# Refining a minibinder against a bacterial cupin

The target, a bacterial cupin type-2 domain-containing protein, offers a site rich in charged and polar groups, with few exposed hydrophobic side chains. Water already serves such groups well, so a binder must repay the cost of displacing it with close fit and well-placed partners. Here that task falls to a helical minibinder of 65 residues.

Target sequence: MHILNILKESLKPAGRQNYKGGVLELAEKFGAKNLGFHVETLDPKNFSCPYHYHEKEEELFLVLEGEAIVRKNNEFRKVGPGDIIFYEVGSTSAHNMYNHTDLPFKILCVSNNSDTDVCHYPDSNKINQSGKVTQNGVAVEYFHDEEDPAKYWPAHALRGEV

Starting binder: MTEEELAERGRRILEAWDRMFRDDAEPTPDAAEALEYYRTQIPIRQASRLLRSDPAEFIRRYLAR

This is the structural model for those sequences.
């Protein structure tokens, strides 16, 4: 029986500069085969991930604690506890999040895994296919041209004025 | 190392991660190093996808320094 109370679990520190937070790898702990799911936190003034969309994987986020700004299809919205955010496949669902506050932001993230998915990063013109990241056909590191993701956001959104 | 030896090394990391996450098993040295790289340099899905699709390339890129 796989039961875990995420409200009582400690998250492990993870991420690099501008992407710092905590993570709890749940799908891996339960041996999930088709669902991806984890809990993560974003530290104040940090991003969830590069702005991206998937060709085959849908995503669902549930906000557990705190507030943040969601960028989706270049629209910016504030989200808070109890909000569900659904990310359909395709370029109109490109997204990432920024914790504009001085408090931790916590979400449950769920997806349907697909071995044939291709992930696109419109801000940096990269794709990720099967773990191989390219920019204009040239192999690059995952965070190439997204080390400081704030440069792709308008200043008012970084301040939470949405 | 040969291509096959690199691929086998990469497949062993994936197996060791499965035991670590599912069973709280102690990591092998390669699995521990790869896990540290994951948590500081790339997302786990990036690492896992590459390990499944091209384990030899994972070793070349992230462990064979």

All structures and outcomes below are computed, not measured, and real binding may differ. Each mutant is made from the current lead, initially the starting binder, and compared with it.

## The binder's second helix

Q41E changes a binder glutamine that only grazes the target's Phe143. The predicted consequence for complex formation is negligible, and the lead stands. Glu41 forms a salt bridge with target Arg16, but the binder loses its Arg39 bridge to Glu25 and its Arg22 contact with Gly31, which may cancel the benefit.

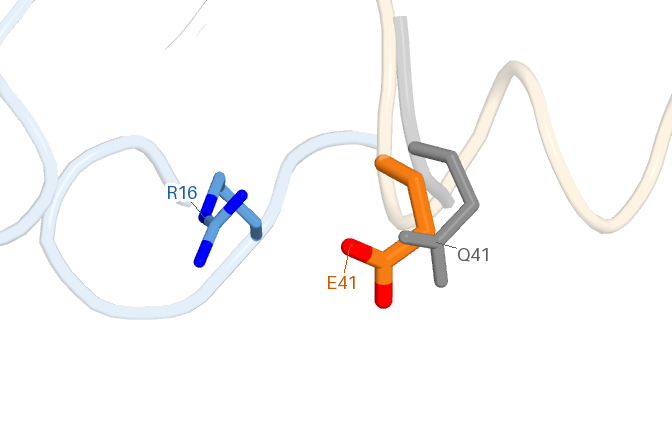
Q41E near target Arg16, with the old side chain gray, the new one orange and target residues blue. Each close-up shows one of several predicted models, with close polar atoms joined by dashes; the text follows the consensus of the predictions, so the two can differ.

Y38L removes a tyrosine that hydrogen-bonds to the target's Glu25. The modelled complex appears as stable as the current lead's, and the mutation is set aside. Leucine makes no lasting contact, while binder Asp24 pairs with target Lys29. The hydrogen bond seems dispensable or readily compensated.

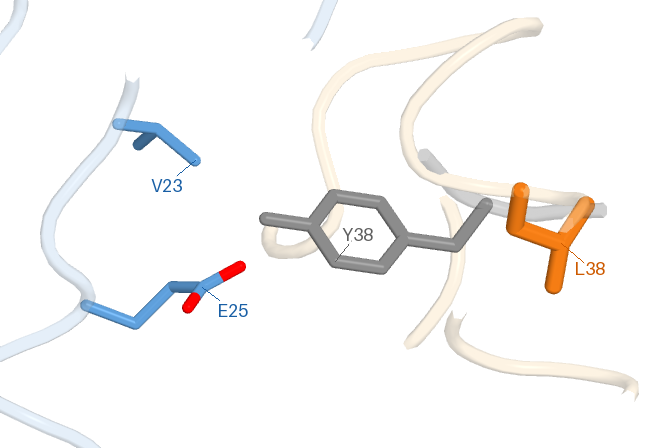
Y38L beside target Val23 and Glu25.

## The third helix and the flanking contacts

Q46T shortens a glutamine that hydrogen-bonds to target Asn128 and rests against Tyr142. The mutant is predicted to bind better and becomes the current lead. Threonine keeps both contacts and adds one with target Gly131, suggesting that a compact, branched polar side chain fits more snugly. Elsewhere, the binder's Asp24 bridges to Lys29, and its Tyr38 releases Glu25.

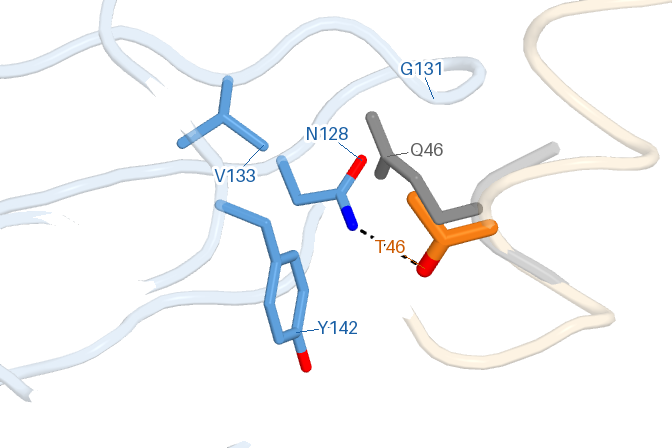
Q46T among target Asn128, Gly131, Val133 and Tyr142.

F21V and D24E together alter a ring lying against target Glu25 and Glu28, and the aspartate paired with Lys29. Afterward, the predicted affinity is lower, so neither is kept. Val21 touches Glu28 and Lys29 but misses Glu25, and Glu24 finds no regular partner. The binder's Arg22 contact with Gly31 and Arg39 bridge to Glu25 also go. Either mutation could be responsible.

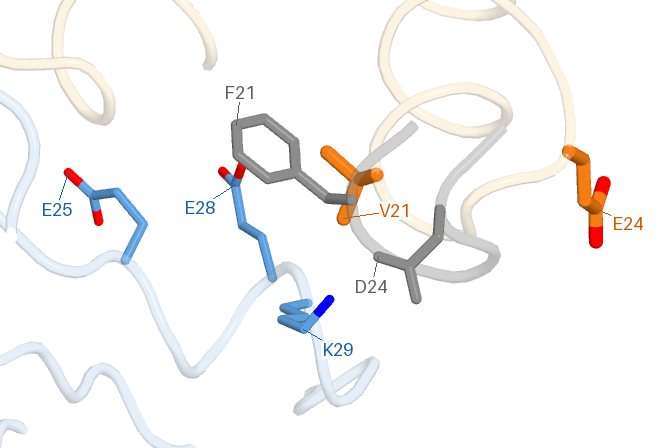
F21V and D24E near target Glu25, Glu28 and Lys29.

P43L replaces a loop proline that sits against the target's Tyr142. This mutant is expected to bind worse and is dropped. Leucine makes no sustained contact, and the binder docks differently. Proline restricts its backbone, so it may both shape the turn into the third helix and supply a surface for the aromatic ring.

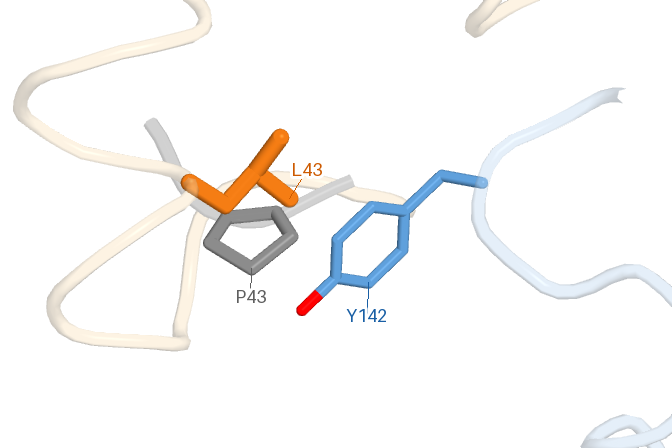
P43L beside target Tyr142.

Next comes R49K, at an arginine that bridges to target Glu57 and touches Ser130. Predicted binding is essentially unaffected, and the lead stays. Lysine preserves both contacts, although binder Thr46 slips off Gly131. A long, positive side chain appears sufficient here.

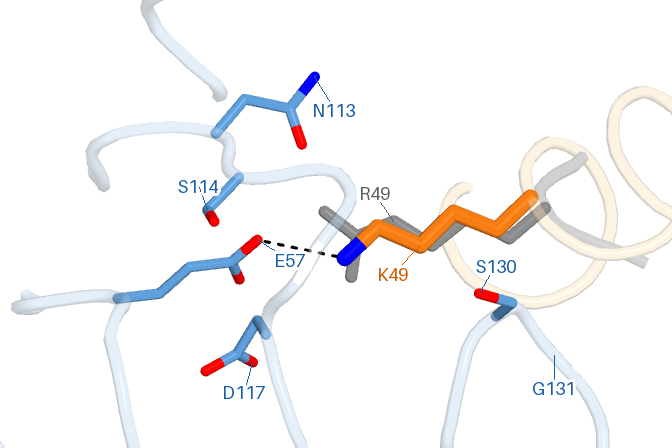
R49K with target Glu57, Ser130 and neighboring residues.

## The charged rim

Q41E returns with S48R, changing a glutamine that brushes target Arg16 and Phe143 and a serine with no regular contact. The predicted result is a gain in complex formation, and both mutations enter the current lead. Glu41 bridges to Arg16, while Arg48 only skims Glu28. Binder Arg52 now pairs with Asp115, and binder Arg61 with Glu141 and the Val140 backbone. In exchange, the binder's Asp24 leaves Lys29, and its Arg39 leaves Lys12 and Glu25.

Q41E alone made no difference on the starting binder, so Arg48, the combination or the new background may matter. The gain plausibly reflects a wider rearrangement of charge pairs.

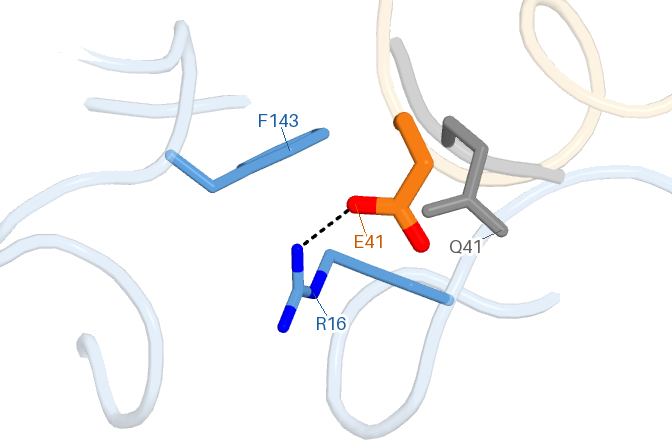
Q41E near target Arg16 and Phe143.

E41K and R52L replace the binder's salt-bridge partners for Arg16 and Asp115. Carrying both, the modelled complex appears less stable, and the lead is retained. Lys41 merely grazes target Tyr142 and Phe143, Leu52 makes no lasting contact, and binder Ile44 leaves Glu25. Losing two charge pairs is a likely cause, though their shares cannot be separated.

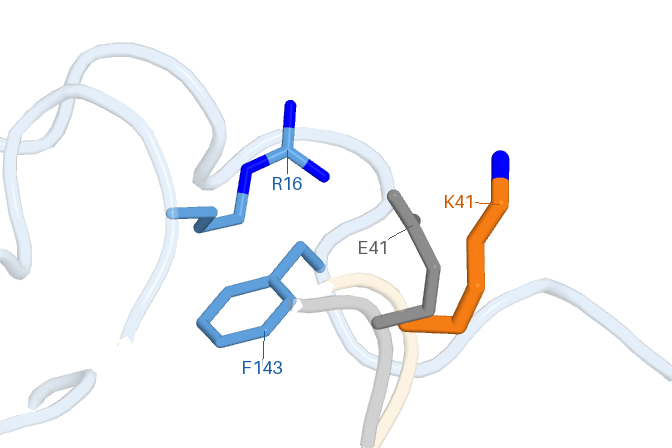
E41K near target Arg16 and Phe143.

R39N and I44W change an arginine whose backbone hydrogen-bonds to that of target Gly15, and an isoleucine touching Glu25. The mutant probably binds about equally, by prediction, and is not adopted. Asn39 makes only glancing contacts, while Trp44 covers Glu25 and Glu28 and hydrogen-bonds to the latter. Binder Thr40 and Tyr62 gain hydrogen bonds to Arg16 and Glu141, respectively, but binder Phe21 leaves Glu25. Gains and losses may balance.

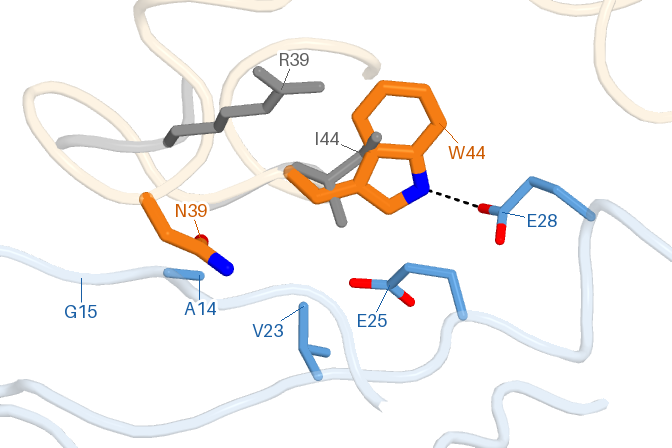
R39N and I44W near target Ala14, Gly15, Val23, Glu25 and Glu28.

## The binder's loops and the patch around target Tyr142

Y37F removes the hydroxyl from a tyrosine with no regular target contact. The computed affinity is about the same afterward, and the lead is unchanged. Phenylalanine also stays clear of the target, which likely explains the tolerance, although binder Ile42 now meets Tyr142.

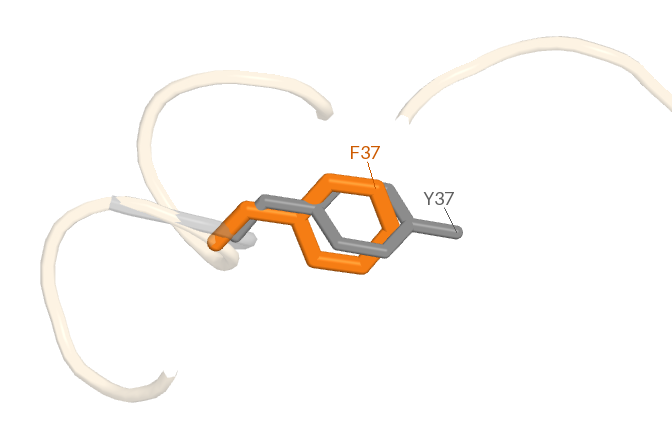
Y37F, with no target residue close enough to show.

Y37F is now paired with T46Q, replacing the threonine that hydrogen-bonds to target Asn128 and touches Gly131. This mutant is predicted to bind far worse and is discarded. Phe37 remains out of contact, and binder Ile42 again meets Tyr142. Gln46 keeps the hydrogen bond but trades Gly131 for Tyr142. Since Y37F alone is neutral, glutamine is the likely cause, though the contacts hardly explain so large a drop.

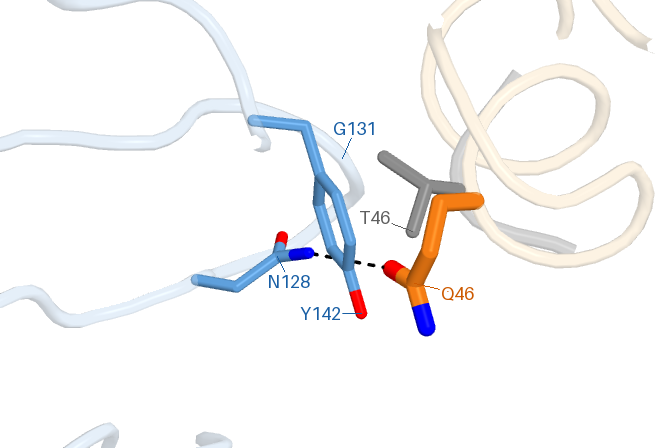
T46Q among target Asn128, Gly131 and Tyr142.

Next is A25P, at a binder loop alanine with no consistent target contact. Predicted binding is diminished, and the alanine stays. Proline makes no contact either, but binder Arg22 loses its hold on Gly31. The constrained backbone may disturb the end of the first helix.

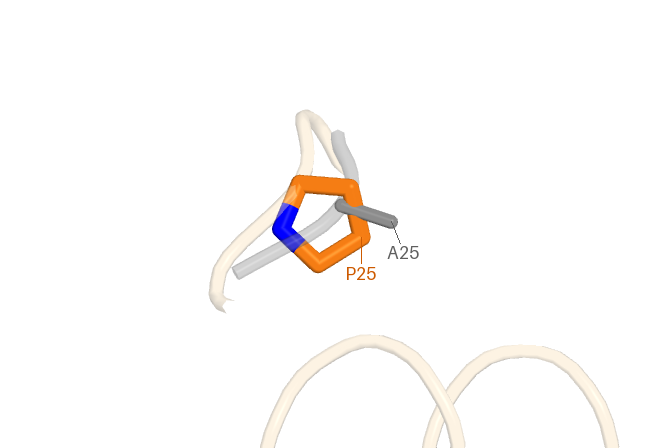
A25P, with no target residue close enough to show.

T40E and T46E replace two threonines, the first brushing target Gly15, Arg16 and Phe143, the second engaging Asn128 and Gly131. The predicted consequence is a loss in complex formation, so neither is kept. Glu40 only skims Arg16, and Glu46 retains just the Asn128 bond. Binder Glu41 loses Arg16 and sits near the like-charged Glu141, and hydrogen bonds to the target's Gly15 and Val140 backbone disappear. Gains for binder Asp24 and Ile42 apparently cannot compensate.

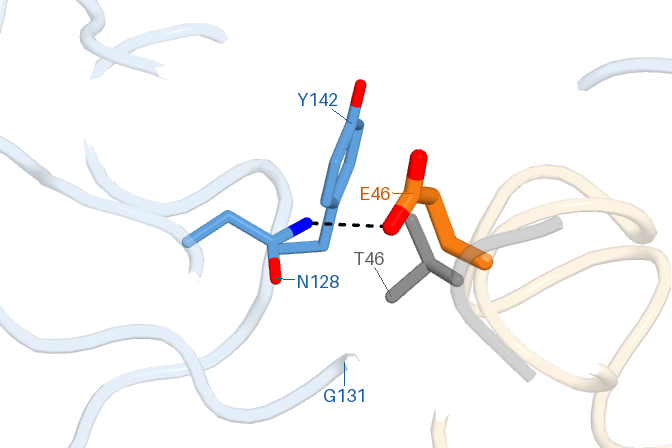
T46E among target Asn128, Gly131 and Tyr142.

T46E alone tests that same threonine, with its contacts to target Asn128 and Gly131. The modelled complex appears less stable than the current lead's, and threonine stays. Glutamate bonds to Asn128 and touches Tyr142 instead of Gly131, while binder Arg52 loses Asp115. Like glutamine, it may be too long for this spot.

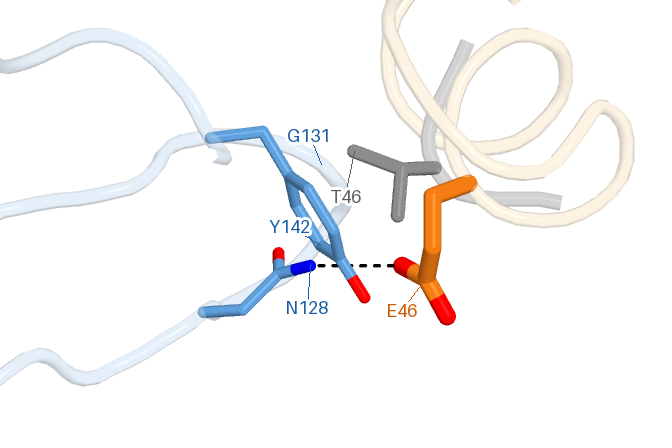
T46E as a single mutation, near target Asn128, Gly131 and Tyr142.

E41S and T46Q alter the glutamate paired with target Arg16 and the threonine against Asn128 and Gly131. The prediction is that this mutant probably binds far worse, and it is dropped. Ser41 only brushes Tyr142 and Phe143, while Gln46 leans on Asn128 and bonds to the Ser130 and Gly131 backbone. The binder's Arg61 shifts from Val140 to Lys132 and its Tyr62 bonds to Gly131, but its Arg22 and Ser53 lose their contacts. The result fits a poor match for glutamine, though the lost salt bridge may contribute.

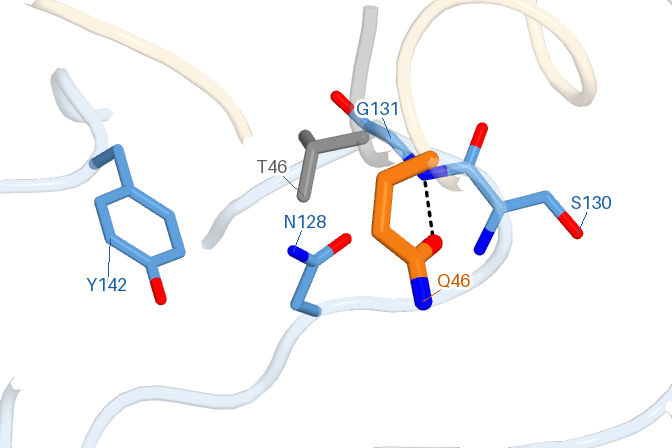
T46Q near target Asn128, Ser130, Gly131 and Tyr142.

R22Q and I42M change an arginine resting on target Gly31 and a loop isoleucine that grazes Phe143. Afterward, the predicted affinity is higher, and this mutant becomes the current lead. Gln22 keeps the Gly31 contact, and Met42 settles against Tyr142. The binder's Asp24 regains Lys29 and its Arg39 regains Lys12 and Glu25, while its Leu50 leaves Lys132 and its Arg61 leaves Val140 and Glu141. Flexible methionine may suit the ring, and removing a positive charge near Lys29 may help, but neither mutation is tested alone.

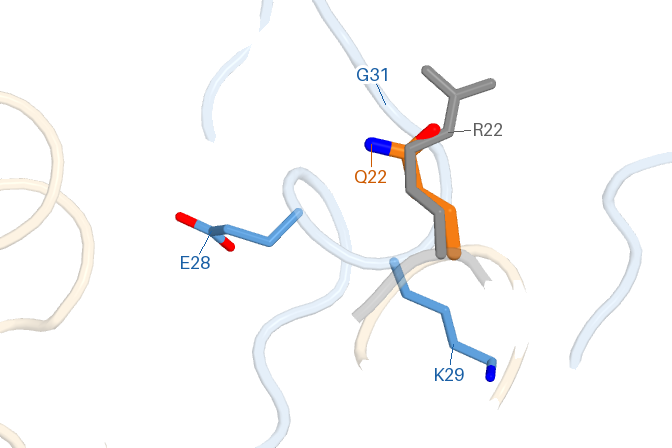
R22Q near target Glu28, Lys29 and Gly31.

## The whole interface

The best design carries R22Q, Q41E, I42M, Q46T and S48R. It is predicted to bind far better than the starting binder, with a confidently modelled interface.

Final binder: MTEEELAERGRRILEAWDRMFQDDAEPTPDAAEALEYYRTEMPIRTARRLLRSDPAEFIRRYLAR

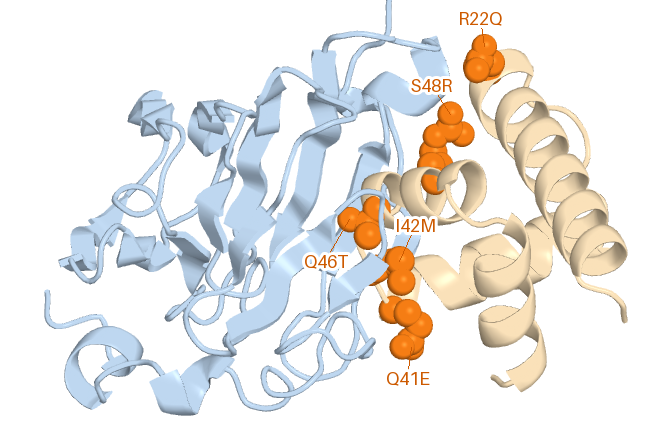
The final complex, with the target pale blue, the binder pale orange and the changed side chains as orange spheres.

The predictions favor close packing around the target's Tyr142 and Gly131. The clearest preferences are a compact threonine at binder position 46 and proline at 43, accompanied in the best design by methionine at 42 and leucine at 50. On the other flank, binder Phe21 and Ile44 lie against Glu25, and the backbone at position 39 bonds to Gly15.

Around these contacts, the favored design matches charges. The binder's Asp24, Glu41 and Asp54 meet target Lys29, Arg16 and Lys132, respectively. Its Arg39 meets Glu25, and its Arg45 and Arg49 meet Glu57, with lysine also tolerated at 49. An added salt bridge does not by itself guarantee a predicted gain. The predictions argue against glutamine or glutamate at binder position 46, leucine at 43, proline at 25, and removing the partners of Arg16 and Asp115 together.